Student: The target is a bacterial DUF1858 domain-containing protein: MEITKDISIEELVEQVPEAVSFLREKGIVCIICGEPVWGTLYEIASQKGFSDLEIEELVEGIARLKDKG

The starting antibody Fv, numbered sequentially along each chain, is: VH: QVQLVQSGAEVKKPGASVKVSCKGSGYDFTDDAIHWVRQAPGQRLEWIGEIHPEYSTAKYNQKFKGRVTLTVDISASTAYMELSSLRSEDTAVYYCARLEKDPNGLYRLAIWGQGTLVTVSS VL: DVVMTQSPLSLPVTPGEPASISCRSSQSLVTIFGRTYLNWYLQKPGQSPQLLIYGVSNRESGVPDRFSGSGSGTDFTLKISRVEAEDVGVYYCMQLTHQPTTFGQGTKVEIK

Co-folded model of the target and the binder:
Amino acid sequence: MEITKDISIEELVEQVPEAVSFLREKGIVCIICGEPVWGTLYEIASQKGFSDLEIEELVEGIARLKDKG
Amino acid sequence: QVQLVQSGAEVKKPGASVKVSCKGSGYDFTDDAIHWVRQAPGQRLEWIGEIHPEYSTAKYNQKFKGRVTLTVDISASTAYMELSSLRSEDTAVYYCARLEKDPNGLYRLAIWGQGTLVTVSS
Amino acid sequence: DVVMTQSPLSLPVTPGEPASISCRSSQSLVTIFGRTYLNWYLQKPGQSPQLLIYGVSNRESGVPDRFSGSGSGTDFTLKISRVEAEDVGVYYCMQLTHQPTTFGQGTKVEIK
């Protein structure tokens, strides 16, 4: 399954658990009080001030984590 | 080929609004963000904002926040920039540009519209 | 905002000789994945900006090989190995790494 910027955080953490720590290091929190944050990767990253270009780089990074795992 | 074609020149009075269109052709309009940039006579280029057609989520230069609205019409493959409460210092050529990815994943603004002159005068 | 500072602002050149334009950013242009989005544009009179170099050193398709870019972090250079009459215009560096996207002041290149 392809990782895209449209993926919900809930689905993302299920498909690529390694993304939680990866994104936290970049300033994006995926889990609060044991629950996935509402929204898509694009929505959450945009709210944190990431540009569209930076979000595409995050998607590529997550896809590499999935391929390893 | 890939093109961005903008609407024609506009002459406006102070306090009015202007809406500039940017029609994309030769590619899937939803693939990449459209950026808007302006250039007042004799001045450097100044970024206004960007909008991704798929999400219709716009990001703005704080300088223009509150006066600029970026929108898209996917069915017409057209992006729009509306600037309100016009002043004489808004006289400029307004450009749209497409954010593109090269084969190695590097983004750049390679394709630009022809520019739209907006003149604000009383 | 990231300030982009070009030097020189005016560059009279003799055809056939090299030219060099400097661009400095007020902060690093390196993204979290190690890419650097520093680009160079030429704007000829009455025209839209034309992309020459992107990602510091990558030449856009159709741009002559006499144009080259280099640099890292905050300091970047555009070089023209042999200036031709068609190279006149205003050159801008631009960064895409940080929002808002910002441009240098421009360097006006003209034949002396």
């Amino acid at each position: 399954m392809e990782i895209t910027k449209d993926i919900s955080i809930e689905e993302l953490v299920e498909q690529v658990p390694e993304a939680v720590s990866f994104l936290r290091e970049k300033g994006i929190v995926c889990i609060i009080c044991g629950e996935p944050v509402w929204g898509t990767l694009y929505e959450i990253a945009s709210q944190k001030g990431f540009s569209d270009l930076e979000i595409e780089e995050l998607v590529e990074g997550i896809a590499r984590l999935k391929d390893k795992g | 080929q890939v093109q961005l074609v903008q609407s024609g020149a506009e002459v406006k009075k102070p306090g009015a609004s202007v809406k500039v269109s940017c029609k994309g052709s030769g590619y899937d309009f939803t693939d990449d963000a459209i950026h808007w940039v302006r250039q007042a006579p004799g001045q450097r280029l100044e970024w206004i904002g960007e909008i991704h057609p798929e999400y219709s989520t716009a990001k703005y230069n704080q300088k223009f926040k509150g006066r600029v609205t970026l929108t898209v019409d996917i069915s017409a493959s057209t992006a729009y920039m509306e600037l309100s409460s016009l002043r004489s210092e808004d006289t400029a050529v307004y450009y749209c540009a497409r954010l593109e990815k090269d084969p190695n994943g590097l983004y750049r603004l390679a394709i630009w519209g022809q520019g739209t002159l907006v003149t604000v005068s009383s | 905002d990231v300030v982009m500072t070009q030097s020189p602002l005016s560059l009279p050149v003799t055809p056939g000789e090299p030219a060099s334009i400097s661009c400095r950013s007020s902060q690093s242009l390196v993204t979290i994945f190690g890419r650097t989005y520093l680009n160079w544009y030429l704007q000829k009179p009455g025209q839209s900006p034309q992309l020459l170099i992107y990602g510091v050193s990558n030449r856009e398709s159709g741009v002559p090989d006499r144009f080259s870019g280099s640099g890292s972090g905050t300091d970047f250079t555009l070089k023209i190995s042999r200036v031709e009459a068609e190279d006149v215009g205003v050159y801008y560096c631009m960064q895409l790494t940080h929002q808002p996207t910002t441009f240098g002041q421009g360097t006006k290149v003209e034949i002396k």

All structures and binding outcomes here are computed predictions, not measurements.

The first step is heavy Glu50 to Lys. The glutamate lies against target Asp52, despite their like charges. What happens?

Tutor: The variant is a poorer predicted binder, with no reliable placement on the target. Charge alone would favor lysine, so the contacts don't explain this result.

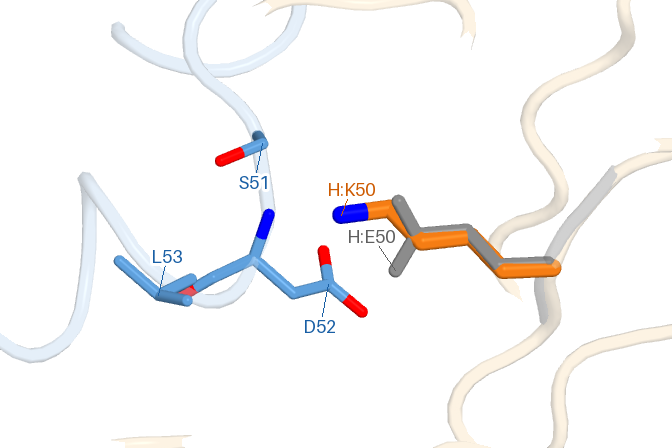
Heavy Glu50 to Lys, overlaid on the earlier pose near target Ser51, Asp52 and Leu53, with the old side chain gray, the new orange and target residues blue. Dashes in these pictures mark polar contacts in a single prediction; only those that persist from model to model count as bonds in the text.

Student: What about light Arg35 to Leu? The arginine forms salt bridges with target Glu57 and Glu60, near target Arg64.

Tutor: That gives a poorer predicted binder whose pose is uncertain. This charged patch probably prefers a polar partner to a hydrocarbon side chain.

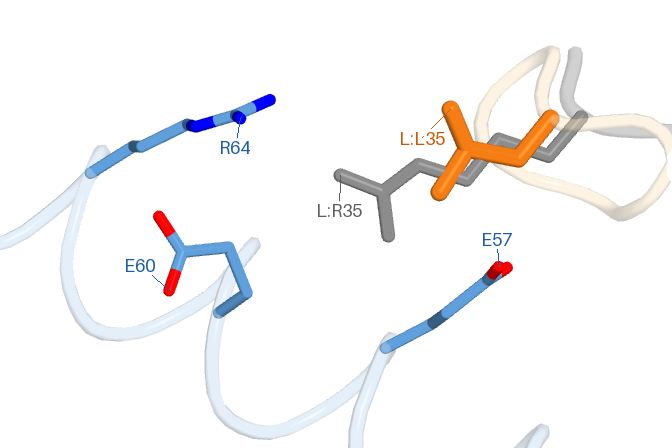
Light Arg35 to Leu, with target Glu57, Glu60 and Arg64.

Student: In the same CDR-L1 loop, light Thr31 hydrogen-bonds to target Glu57. How does Thr31 to Tyr fare?

Tutor: It is a poorer predicted binder, and no dependable complex emerges. The bulky ring may not fit where a short polar group reaches the glutamate.

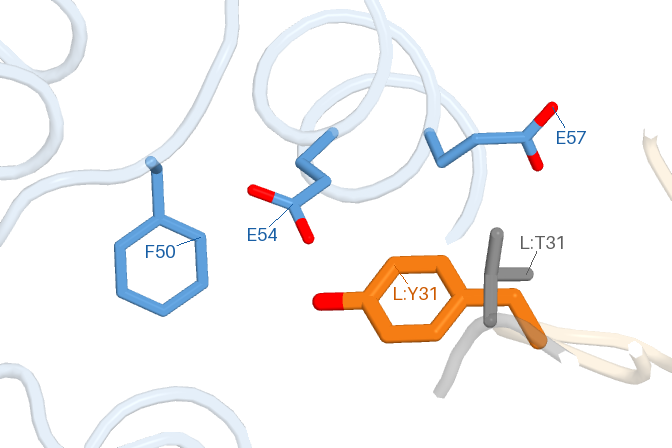
Light Thr31 to Tyr, with target Phe50, Glu54 and Glu57.

Student: And light Tyr37 to Leu? The tyrosine rests on target Leu53 and Glu57, hydrogen-bonding to the latter.

Tutor: A poorer predicted binder results, so the starting design remains the running best. The pose is unresolved, but leucine lacks both the ring and the hydroxyl, and either could matter.

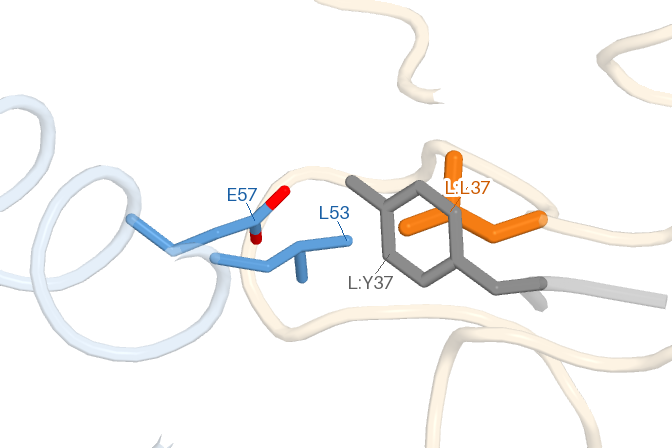
Light Tyr37 to Leu, with target Leu53 and Glu57.

Student: Heavy Tyr55, in CDR-H2, touches target Lys5, Asp6 and Tyr42, with a hydrogen bond to Asp6. What does Tyr55 to Val do?

Tutor: Predicted binding is about the same, and tyrosine stays. Valine keeps only the contact with target Tyr42, suggesting that the others add little in this design.

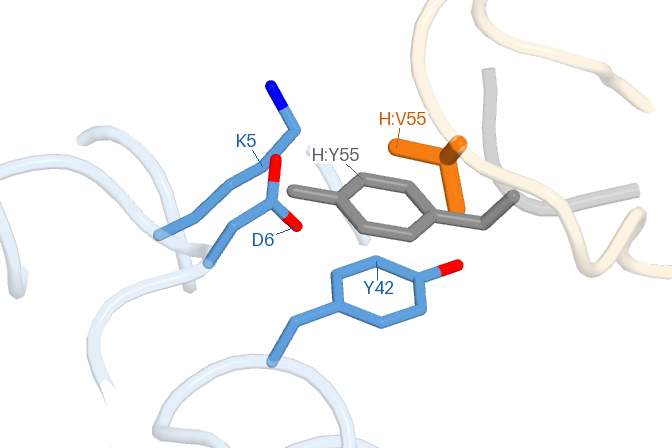
Heavy Tyr55 to Val, with target Lys5, Asp6 and Tyr42.

Student: In CDR-H3, heavy Tyr107 sits against target Leu53 and Glu56. What about Tyr107 to Leu?

Tutor: This is a better predicted binder and becomes the running best. Leucine keeps both partners, while heavy His52, Lys59 and Lys101 gain packing against target Tyr42, Ser51 and Glu56, respectively. The smaller hydrophobic side chain may let the loops settle closer.

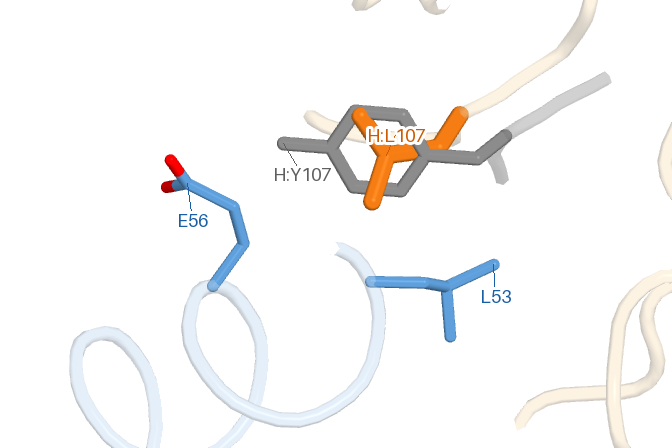
Heavy Tyr107 to Leu, with target Leu53 and Glu56.

Student: The next step pairs heavy Ala33 to Glu with heavy His52 to Asp. The alanine touches target Asp52, and the histidine touches target Lys5, Tyr42 and Asp52.

Tutor: Together they make a poorer predicted binder that cannot be placed with confidence. Added acids beside target Asp52 plausibly repel it, though neither mutation can be singled out.

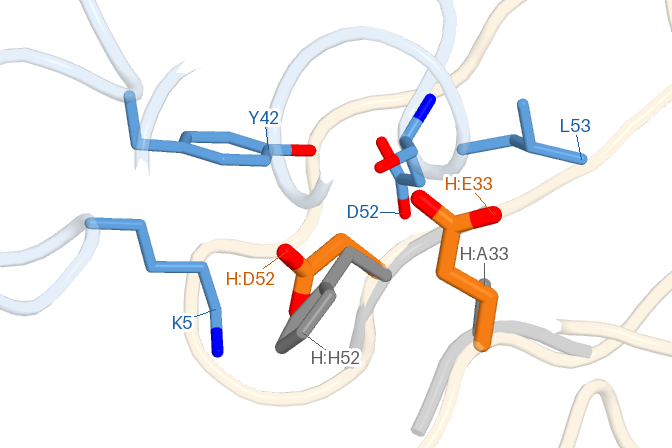
Heavy Ala33 to Glu and His52 to Asp, overlaid on the earlier pose near target Lys5, Tyr42, Asp52 and Leu53.

Student: What about heavy Ala33 to Thr alone, at that same CDR-H1 contact with target Asp52?

Tutor: It is a far better predicted binder and is carried forward. Threonine keeps the contact and adds a hydrogen bond to target Asp52. Elsewhere, heavy Tyr55 gains a hydrogen bond to target Thr40, and heavy Lys59 loses its packing against target Ser51. The likely benefit is a compact donor for the carboxylate, which alanine cannot supply.

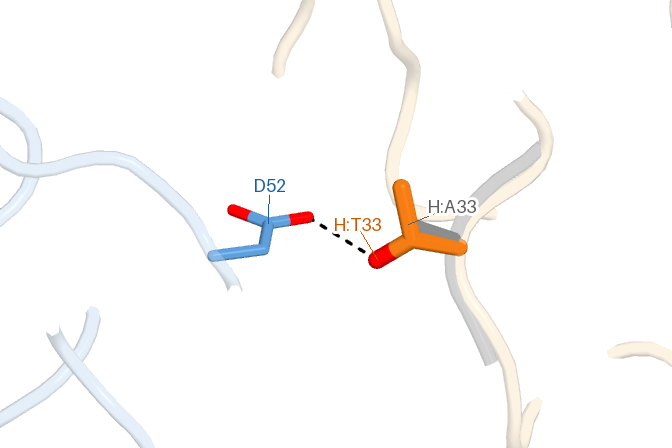
Heavy Ala33 to Thr, with target Asp52.

Student: How about light Thr31 to Asn? The threonine now both touches and hydrogen-bonds to target Glu57.

Tutor: It is a comparable predicted binder, so threonine stays. Asparagine preserves the hydrogen bond, and the light Ile32 backbone gains one to target Lys26. Light Phe33 trades target Phe22 and Gly61 for Lys26 and Glu54. A small donor seems sufficient at light 31.

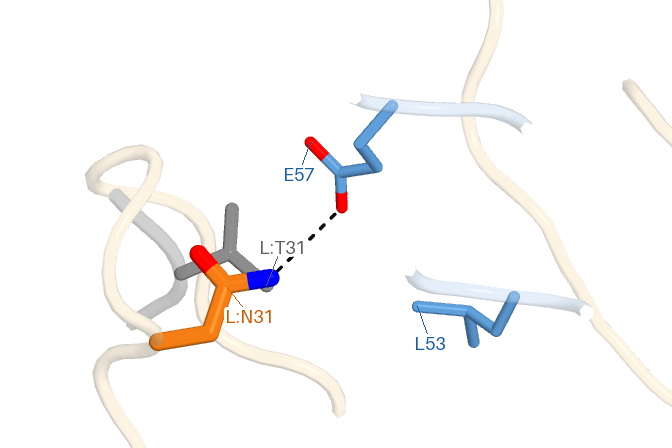
Light Thr31 to Asn, with target Leu53 and Glu57.

Student: Next come heavy Tyr55 to Asp and light Leu96 to Pro together. The tyrosine hydrogen-bonds to target Asp6 and Thr40 and leans on Tyr42 and Glu43. The leucine, in CDR-L3, touches target Leu53.

Tutor: That combination is a far poorer predicted binder. Proline still touches target Leu53, and aspartate still bonds to target Thr40, but lies near the acidic Asp6 and Glu43. Although contacts form with target Lys5 and Asp6, heavy Thr33 and Glu50 lose contacts with target Asp52. Repulsion could be responsible, as could proline's constraint on its loop.

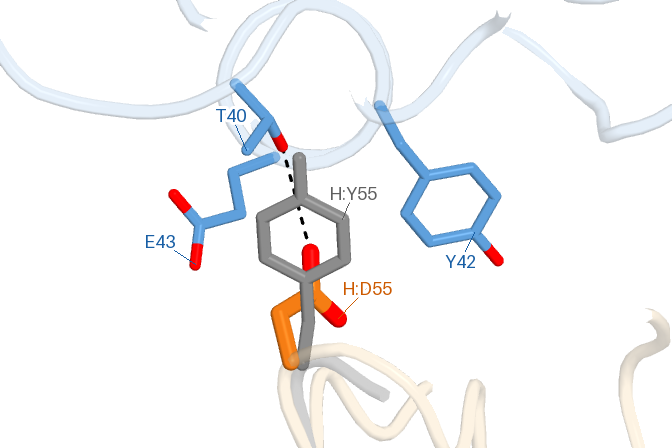
Heavy Tyr55 to Asp, with the old binder overlaid on the new pose near target Thr40, Tyr42 and Glu43.

Student: And light Arg35 to His? In the running best, the arginine's only notable neighbor is the like-charged target Arg64.

Tutor: Predicted binding is essentially unchanged, and arginine stays. Histidine hydrogen-bonds to target Glu57, and heavy Lys59 gains packing against target Phe50. Given the leucine result, polarity may matter more here than a full positive charge.

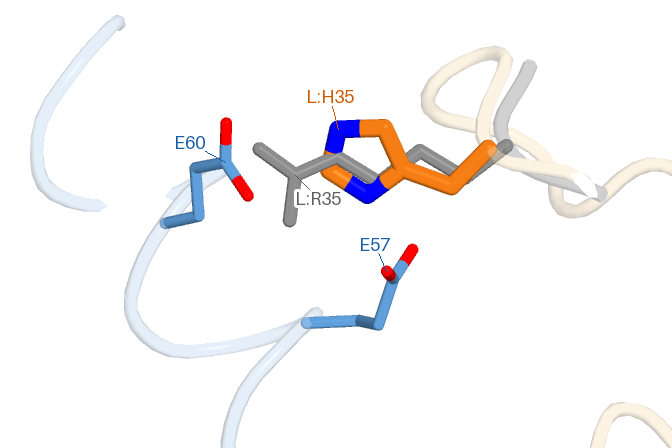
Light Arg35 to His, with target Glu57 and Glu60.

Student: Heavy Thr57, in CDR-H2, lies against target Tyr42. What does Thr57 to Ile give?

Tutor: A better predicted binder, and the new running best. Isoleucine keeps that contact, while heavy His52 loses its contact with target Asp52. Isoleucine is branched like threonine but more hydrophobic, which probably suits the aromatic ring.

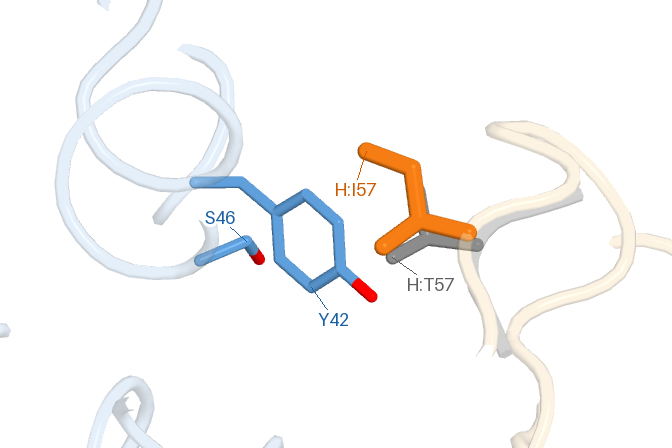
Heavy Thr57 to Ile, with target Tyr42 and Ser46.

Student: What about heavy Glu50 to Thr with light Phe33 to Tyr? The glutamate touches target Asp52 and now hydrogen-bonds to its backbone. The phenylalanine covers target Phe22, Glu57, Gly61 and Arg64.

Tutor: The pair is a poorer predicted binder. Threonine makes no lasting contact, and tyrosine exchanges target Phe22 for Glu60. Light Ile32 and Leu96 lose target Lys26 and Leu53, respectively, and light Tyr37 loses its hydrogen bond to target Glu57. Losing the glutamate's backbone bond might explain both this and the lysine result, but the added hydroxyl at light 33 could also contribute.

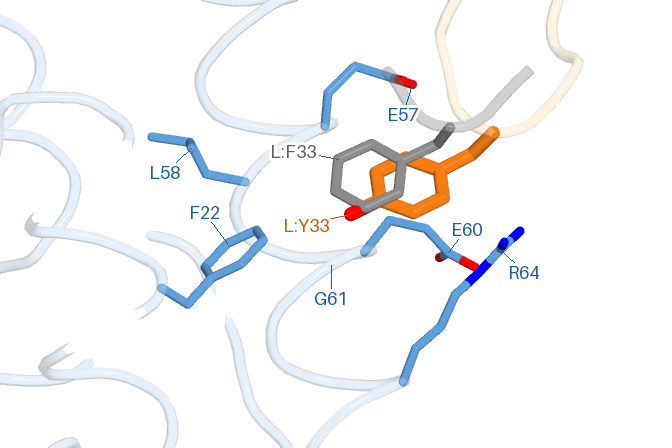
Light Phe33 to Tyr, with target Phe22, Glu57, Glu60, Gly61 and Arg64.

Student: Heavy Lys59 forms a salt bridge with target Asp52 and hydrogen-bonds to target Ser46 and the Phe50 backbone. How does Lys59 to His fare?

Tutor: It is a far poorer predicted binder. Histidine retains only the bond to target Ser46, though light Arg35 gains packing against target Glu57. Shorter and mostly neutral, histidine probably cannot replace lysine's charged tip.

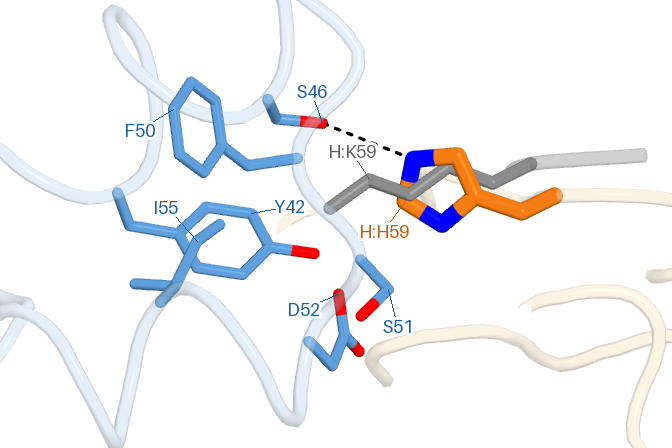
Heavy Lys59 to His, with target Ser46, Phe50 and Asp52.

Student: And heavy Lys59 to Ile, starting from those same contacts?

Tutor: This too is a far poorer predicted binder, now without a trustworthy pose. Isoleucine's side chain offers neither charge nor hydrogen bonds, which supports the importance of that polar network.

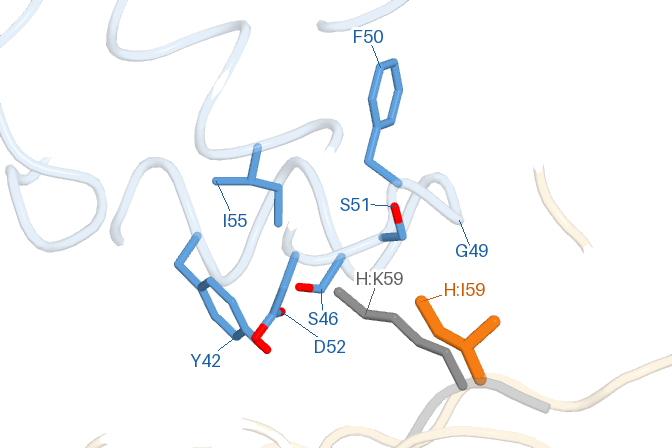
Heavy Lys59 to Ile, with target Ser46, Phe50 and Asp52.

Student: What about light Tyr37 to Asn? The tyrosine still meets target Leu53 and hydrogen-bonds to target Glu57.

Tutor: The result is a far poorer predicted binder with an uncertain placement, so the running best stands. Since neither leucine nor asparagine substitutes, the site seems to need tyrosine's combination of reach, packing surface and hydroxyl.

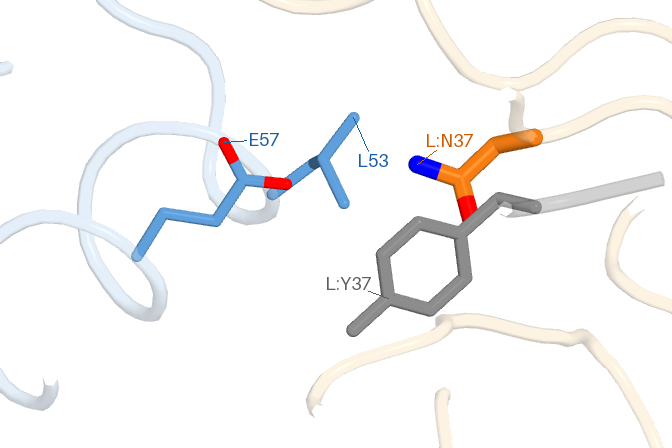
Light Tyr37 to Asn, with target Leu53 and Glu57.

Student: How about light Ile32 to Asp with light Phe33 to Met? The isoleucine touches target Lys26, and the phenylalanine lies over target Phe22, Glu57, Gly61 and Arg64.

Tutor: This is a better predicted binder, and both mutations are kept. Aspartate forms a salt bridge with target Lys26. Methionine retains the ring's partners, adds target Glu60 and hydrogen-bonds through its backbone to target Arg64. Light Arg35 also gains packing against target Glu60. Charge pairing and flexible packing may both help, but their shares cannot be separated.

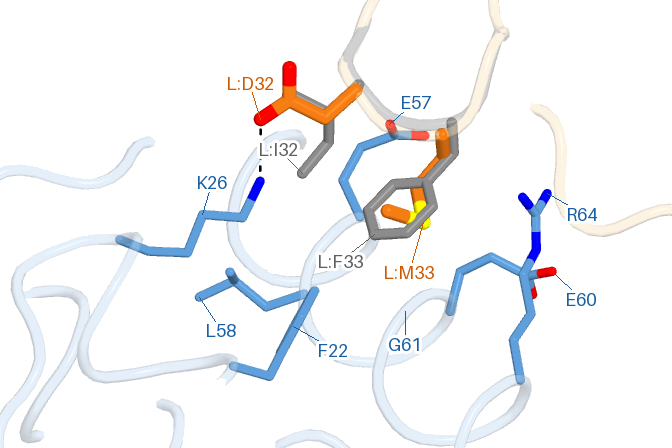
Light Ile32 to Asp and Phe33 to Met, with target Phe22, Lys26, Glu57, Glu60, Gly61 and Arg64.

Student: Which design is best overall?

Tutor: The one combining heavy Ala33 to Thr, Thr57 to Ile and Tyr107 to Leu with light Ile32 to Asp and Phe33 to Met. It is a far better predicted binder than the start, with a confidently modelled interface.

Its sequence is: VH: QVQLVQSGAEVKKPGASVKVSCKGSGYDFTDDTIHWVRQAPGQRLEWIGEIHPEYSIAKYNQKFKGRVTLTVDISASTAYMELSSLRSEDTAVYYCARLEKDPNGLLRLAIWGQGTLVTVSS VL: DVVMTQSPLSLPVTPGEPASISCRSSQSLVTDMGRTYLNWYLQKPGQSPQLLIYGVSNRESGVPDRFSGSGSGTDFTLKISRVEAEDVGVYYCMQLTHQPTTFGQGTKVEIK

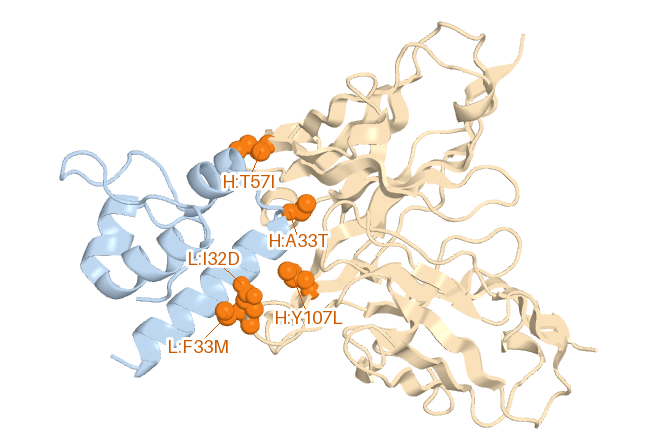
The whole final complex, with the target pale blue, the binder pale orange and side chains that differ from the start as orange spheres.

Student: So what does this target want from a binder?

Tutor: The predictions favor a polar network around target Asp52: a small hydrogen-bond donor at heavy 33, lysine at heavy 59 and, despite its charge, glutamate at heavy 50 reaching the backbone. Alongside, they favor aliphatic packing, with heavy Ile57 on target Tyr42 and heavy Leu107 on target Leu53.

Around target Glu57, they favor tyrosine at light 37, a small donor at light 31 and arginine or histidine at light 35. Light Asp32 and Met33 are favored as a pair, facing target Lys26 and Phe22, respectively.

They argue against replacing heavy Lys59 or light Tyr37, reversing the charge at heavy 50, or putting a bulky ring at light 31 or leucine at light 35. More tentatively, since those mutations come in pairs, they disfavor new acids at heavy 33, 52 and 55, near the target's own carboxylates.